Interviewer: Which surface of the target does this nanobody cover?

Designer: A helical face and a neighbouring loop of bacterial ClpS, the ATP-dependent Clp protease adapter protein. Every structure and binding outcome here comes from computation, not measurement.

Interviewer: The target sequence is: MGPESPDSIPPHGPGNGDGDQDLDIGVVVRPRTRTRKPSMYKVLMLNDDYTPMEFVVHVLERFFAKTRDEATSIMLQVHQRGVGICGVFTYEVAESKVTQVMDLARQNQHPLQCTIEKD

The starting nanobody, numbered sequentially along its chain like the target, is: EVQLVESGGRLVRTGGSLRLSCAASGLTSSDYLASWFRQAPGKEREVVADIVLENGVVWHADFVKGRFTISRDNAKNTVYLQMNSLKPEDTAVYYCARPPLFGFNGPYHWGQGTQVTVSS

What happens with p.Val52Leu, p.Leu53Ile, p.Gly103Arg and p.Phe104Met in the binder?

Designer: In CDR2, Val52 rests on target Thr72 and Leu76, while Leu53 has no steady contact. In CDR3, Gly103 grazes target Asp49, Thr51 and Met53, and Phe104 meets Asp49. The mutant scores far below the start. No reliable pose emerges, so contacts cannot explain why.

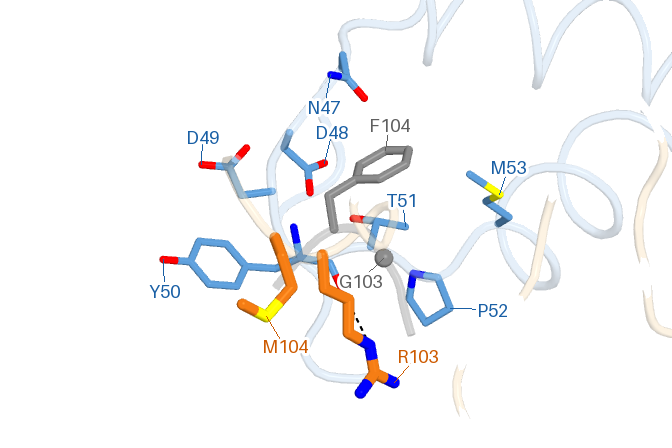
Binder p.Phe104Met and p.Gly103Arg, old side chains gray and new orange, with target Asn47 through Met53 in blue. The close-ups each come from a single predicted structure, whose polar contacts are dashed; the description keeps to bonds found in a majority of the models.

Interviewer: And p.Leu101Asp?

Designer: Leu101, in CDR3, has no lasting target contact. Predicted binding is improved, and this becomes the parent sequence for further substitutions. Aspartate makes no steady contact either, so the effect may be indirect, perhaps through loop shape.

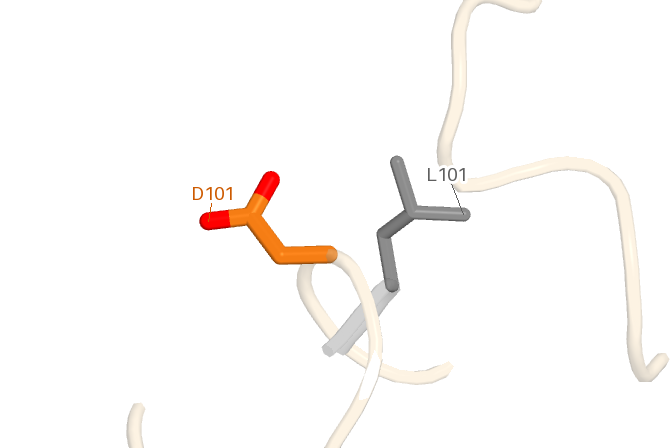
Binder p.Leu101Asp, with no target residue near enough to draw.

Interviewer: What about p.Val52Met, p.Asn55Lys and p.Trp59Leu?

Designer: All sit in CDR2. Val52 touches target Thr72 and Leu76, Asn55 hydrogen-bonds to Thr72, and Trp59 covers target Leu76 and Gln80. This comes out far behind in the prediction, with no dependable pose. Longer side chains may crowd Thr72.

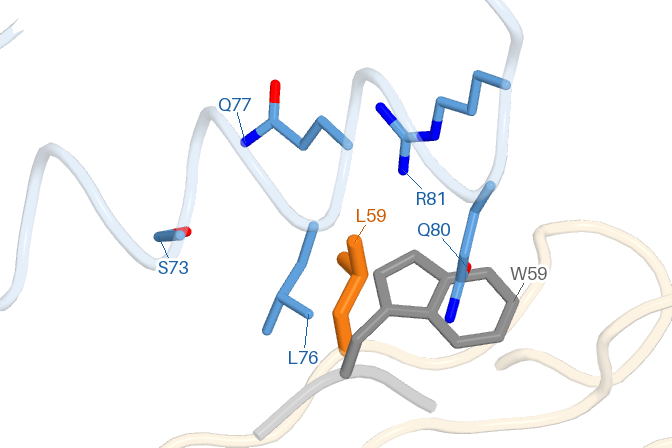
Binder p.Trp59Leu beside target Leu76, Gln77 and Gln80.

Interviewer: How do p.Val57Leu, p.Phe104Gln and p.Asn105Phe fare?

Designer: CDR2's Val57 lies against target Asp69, Thr72 and Ser73. Phe104 now meets target Met53 and His79, and Asn105 meets target Tyr50. Predicted binding is sharply reduced. Placement is uncertain, and no single substitution can be blamed.

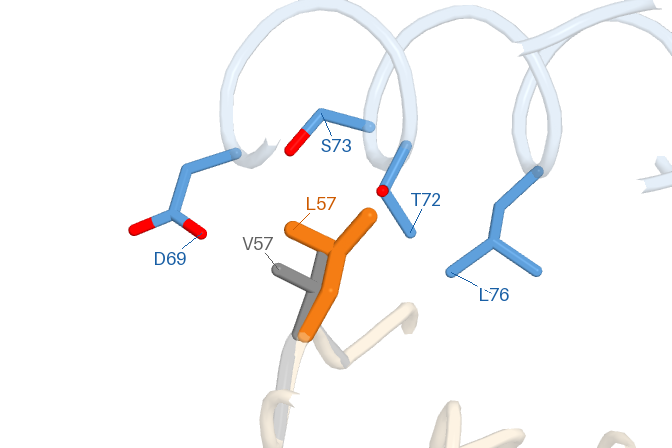
Binder p.Val57Leu, overlaid on the earlier pose, with target Asp69, Thr72, Ser73 and Leu76.

Interviewer: And p.Asn55Ser, p.Asn105Tyr and p.Tyr108Phe?

Designer: Asn55 bonds to target Thr72, Asn105 touches target Tyr50, and CDR3's Tyr108 brushes target His79. The mutant is a much poorer predicted binder. The asparagine amides may matter, but there is no trustworthy pose to check.

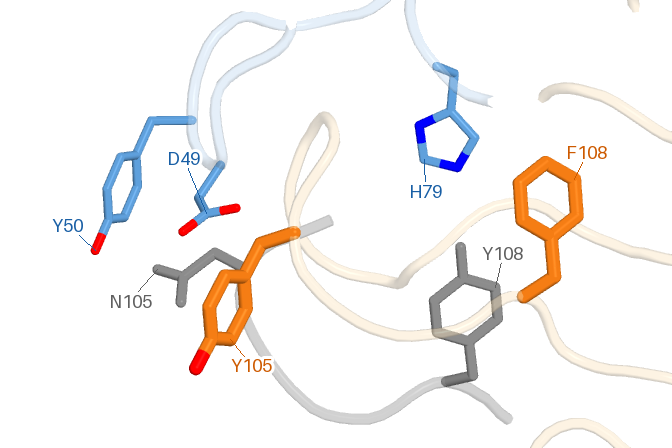
Binder p.Asn105Tyr and p.Tyr108Phe with target Asp49, Tyr50 and His79.

Interviewer: What of p.Glu54Gly, p.Trp59Leu, p.Phe102Gly and p.Gly103Tyr?

Designer: Binder Glu54 forms a salt bridge with target Arg68 but sits near the target's own Glu54. Trp59 covers target Leu76 and Gln80, Phe102 skims target Pro52 through Glu54, and Gly103 lacks a steady partner. The mutant comes out ahead in the prediction and becomes the parent sequence.

Gly54 makes no steady contact. Leu59 keeps both partners, adding target Gln77 and a backbone hydrogen bond to Gln80. Gly102 bonds backbone to backbone with target Met53, and Tyr103 lies across target Tyr50, Thr51 and Pro52. Less charge repulsion and a closer CDR3 fit could both contribute.

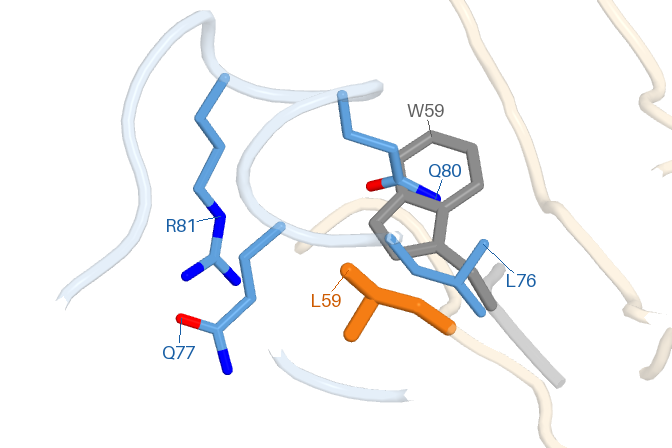
Binder p.Trp59Leu with target Leu76, Gln77, Gln80 and Arg81.

Interviewer: What follows from p.Ser35Tyr, p.Asp50Ser and p.Tyr103Met?

Designer: CDR1's Ser35 grazes target His79. CDR2's Asp50 touches target Leu76 and hydrogen-bonds to His79 and Gln80, while Tyr103 covers target Tyr50 through Pro52. This scores far below the parent sequence. Tyr35 gains a bond to His79, but Ser50 keeps only the Gln80 bond and Met103 loses target Thr51. The losses probably outweigh the gains.

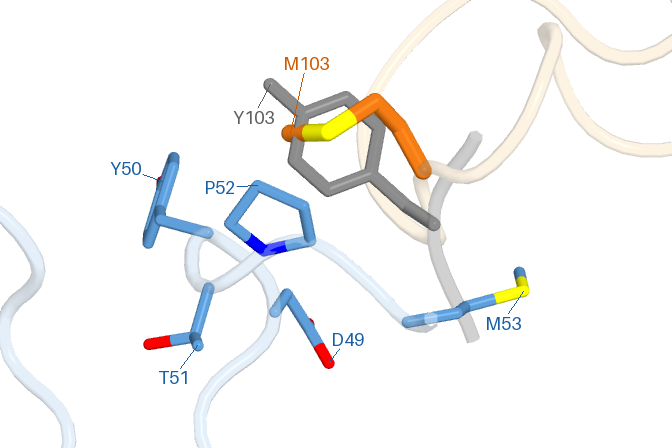
Binder p.Tyr103Met beside target Asp49 through Met53.

Interviewer: And p.Leu59Tyr alone?

Designer: Leu59 sits against target Leu76, Gln77 and Gln80. Predicted binding is greatly reduced. Tyrosine hydrogen-bonds to target Arg81 but gives up Gln77 and the backbone bond to Gln80. Since tryptophan also fits here, bulk is an unlikely explanation; the polar hydroxyl may shift the packing.

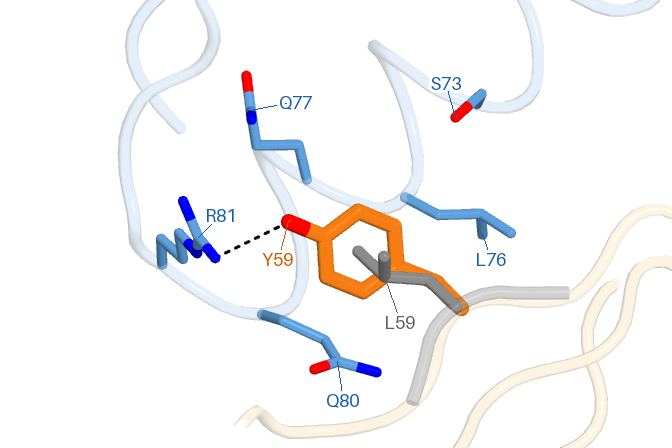
Binder p.Leu59Tyr with target Leu76, Gln77, Gln80 and Arg81.

Interviewer: What does p.Asp50Val do?

Designer: Asp50 bonds to target His79 and Gln80 and touches Leu76. The mutant falls far behind in the prediction. Valine merely brushes Leu76 and its side chain cannot hydrogen-bond, suggesting that this spot needs a polar partner.

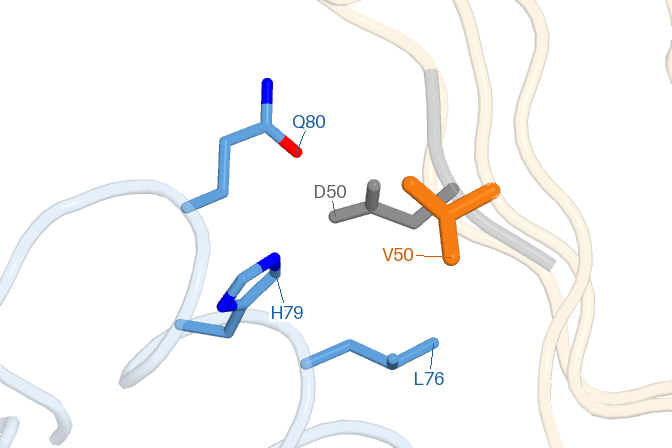
Binder p.Asp50Val with target Leu76, His79 and Gln80.

Interviewer: How about p.Val52Glu, p.Leu59Asn, p.Tyr103Arg and p.Phe104Pro?

Designer: Val52 and Leu59 share target Leu76, Tyr103 covers the target loop, and Phe104 nestles among target Met53, Val56, Met75, Val78 and His79. This is a far poorer predicted binder, without a credible pose. Putting charged or polar groups into hydrophobic contacts is a plausible cause.

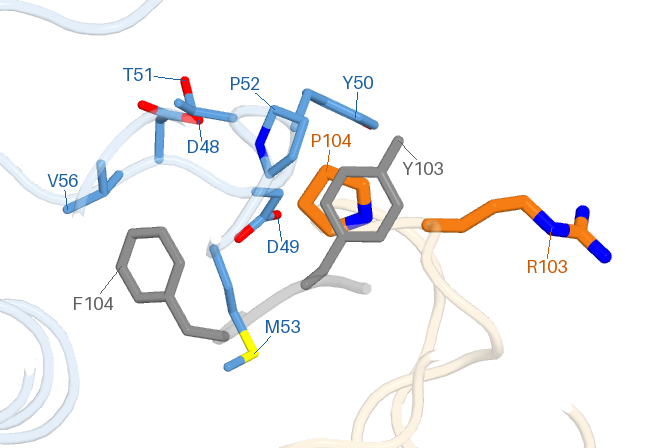
Binder p.Phe104Pro and p.Tyr103Arg, overlaid on the earlier pose, with target Asp48 through Met53 and Val56.

Interviewer: And p.Leu59Trp, p.Pro100Thr and p.Gly102Val?

Designer: Leu59 touches target Leu76, Gln77 and Gln80, Pro100 has no stable partner, and Gly102 bonds to target Met53. The mutant scores above the parent sequence and replaces it. Trp59 covers Leu76 and Gln80, Thr100 has no steady contact, and Val102 keeps the backbone bond while adding target Pro52.

Elsewhere, binder Tyr32 regains target Met53 and Glu54, and Asn55 bonds to target Asp69, though Asp50 loses target Leu76 and His79. Added nonpolar packing may help, but no substitution is isolated.

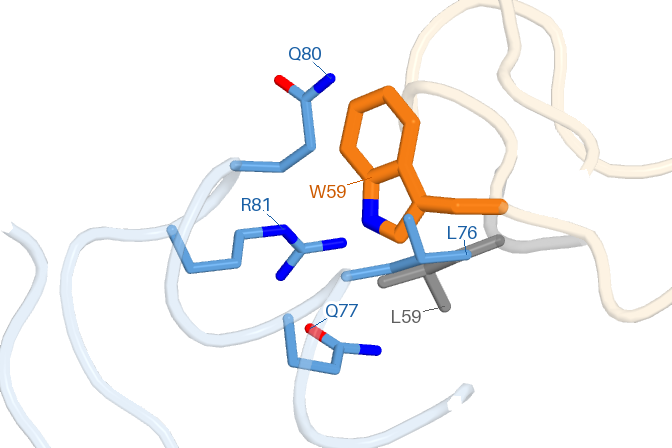
Binder p.Leu59Trp beside target Leu76, Gln77, Gln80 and Arg81.

Interviewer: What about p.Val58Thr, p.Val102Thr and p.Phe104Met?

Designer: Val58 skims target Leu76, Val102 rests on target Pro52, and Phe104 meets target Met53, His79 and Gln80. Predicted binding is reduced. Thr58 still skims Leu76 and Met104 reaches more widely, but Thr102 loses Pro52, and binder Asp62 loses its salt bridge to target Arg81. Those losses may count for more.

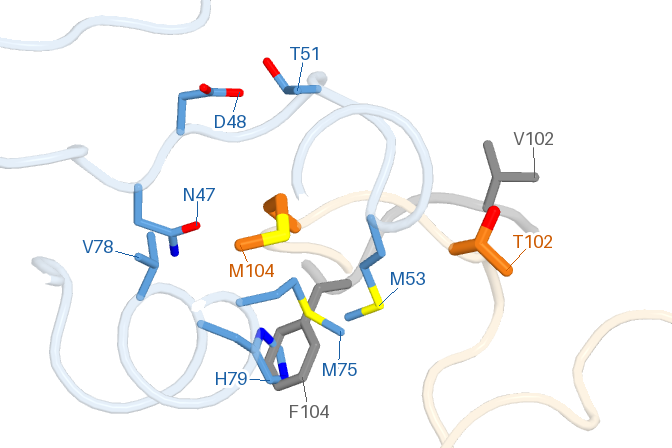
Binder p.Phe104Met and p.Val102Thr with target Thr51, Met53, Met75, Val78 and His79.

Interviewer: And p.Val52Ala?

Designer: Val52 presses against target Thr72 and Leu76. The mutant comes out behind in the prediction. Alanine only grazes Thr72, so valine's branches probably fill useful space against the helix.

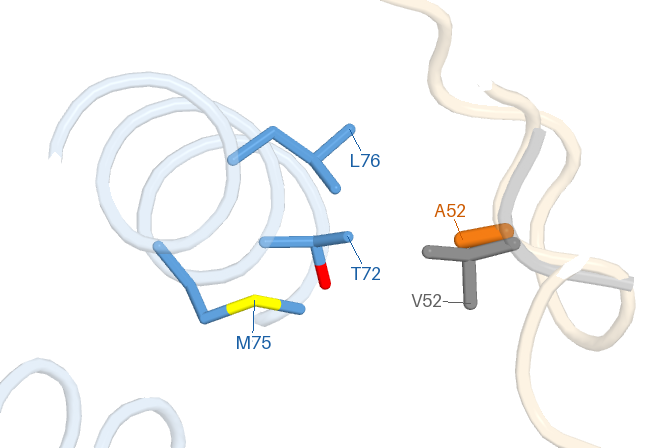
Binder p.Val52Ala with target Thr72, Met75 and Leu76.

Interviewer: How do p.Asn55Tyr, p.Val102Leu, p.Tyr103Phe and p.Asn105Thr compare?

Designer: Asn55 bonds to target Asp69 and Thr72, Val102 and Tyr103 share target Pro52, and Asn105 now bonds to target Asn47, Asp49 and the Asp48 backbone. The mutant scores far below the parent sequence. Its pose is unresolved, so disrupted hydrogen bonding is only a guess.

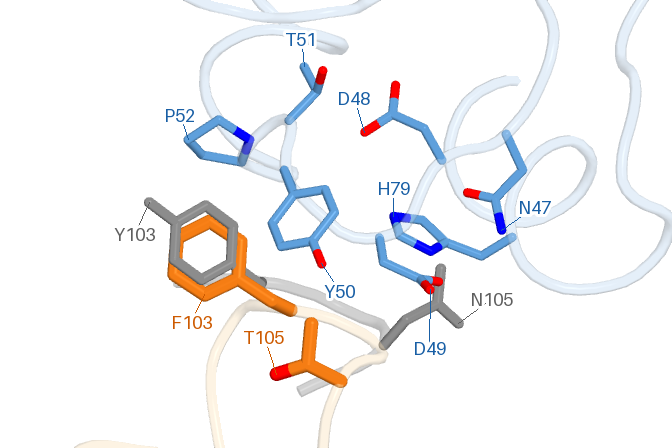
Binder p.Tyr103Phe and p.Asn105Thr with target Asn47 through Pro52 and His79.

Interviewer: What of p.Tyr32Asp, p.Tyr103Phe and p.Phe104Pro?

Designer: CDR1's Tyr32 leans on target Met53 and Glu54, Tyr103 on target Tyr50 through Pro52, and Phe104 on target Met53, His79 and Gln80. This is a poorer predicted binder. Phe103 keeps its partners, Pro104 loses Gln80, and Asp32 disengages, perhaps repelled by target Glu54.

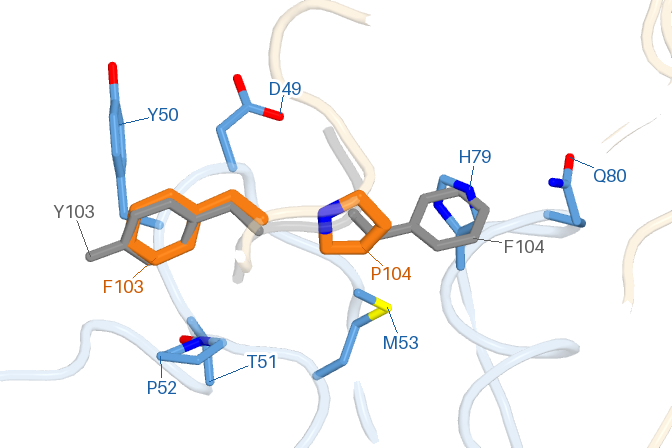
Binder p.Tyr103Phe and p.Phe104Pro with target Asp49 through Met53, His79 and Gln80.

Interviewer: And p.Tyr32Ile, p.Val52Met and p.Asn55Gln?

Designer: Tyr32 touches target Met53 and Glu54, Val52 meets target Thr72 and Leu76, and Asn55 bonds to target Asp69 and Thr72. Predicted binding is strongly reduced. Met52 adds target Met75, and Gln55 keeps its bonds while reaching target Arg68, but Ile32 loses contact. The missing ring or crowding in CDR2 could be responsible.

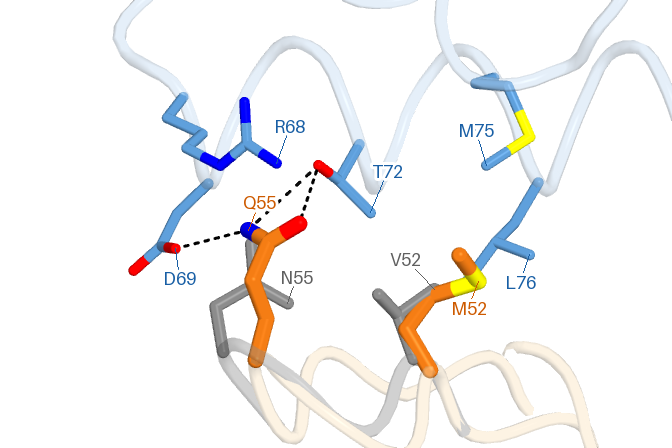
Binder p.Asn55Gln and p.Val52Met with target Arg68, Asp69, Thr72, Met75 and Leu76.

Interviewer: Which design leads overall?

Designer: The one carrying p.Glu54Gly, p.Pro100Thr, p.Leu101Asp, p.Phe102Val and p.Gly103Tyr, a far better predicted binder than the start: EVQLVESGGRLVRTGGSLRLSCAASGLTSSDYLASWFRQAPGKEREVVADIVLGNGVVWHADFVKGRFTISRDNAKNTVYLQMNSLKPEDTAVYYCARPTDVYFNGPYHWGQGTQVTVSS

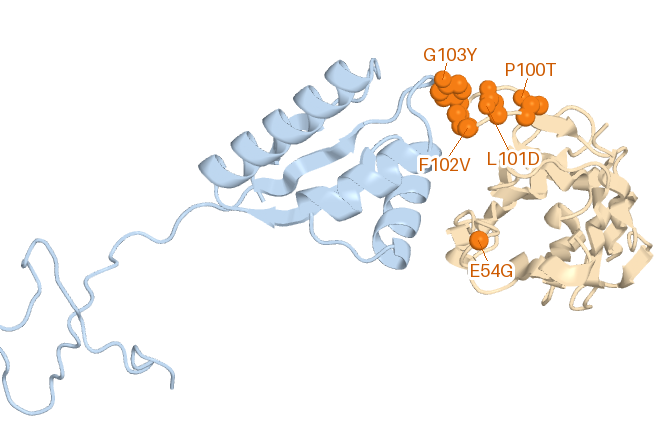
The whole final complex, target pale blue and binder pale orange, with side chains that differ from the start as orange spheres.

Interviewer: What does this target want from a binder?

Designer: Against its helices, the predictions favor binder Val52 and Trp59 for hydrophobic packing, with Asp50 and Asn55 supplying hydrogen bonds. Around target Met53 and the adjoining loop, they favor aromatic rings at binder positions 32, 103 and 104, a compact nonpolar residue at 102 with its backbone bond, and Asn105's amide. Several of these preferences rest on combined substitutions.

Single substitutions favor aspartate over leucine at 101 and argue against alanine at 52, valine at 50 and tyrosine at 59. More tentatively, the predictions discourage longer side chains at 52 and 55, and charges in place of the contacting rings.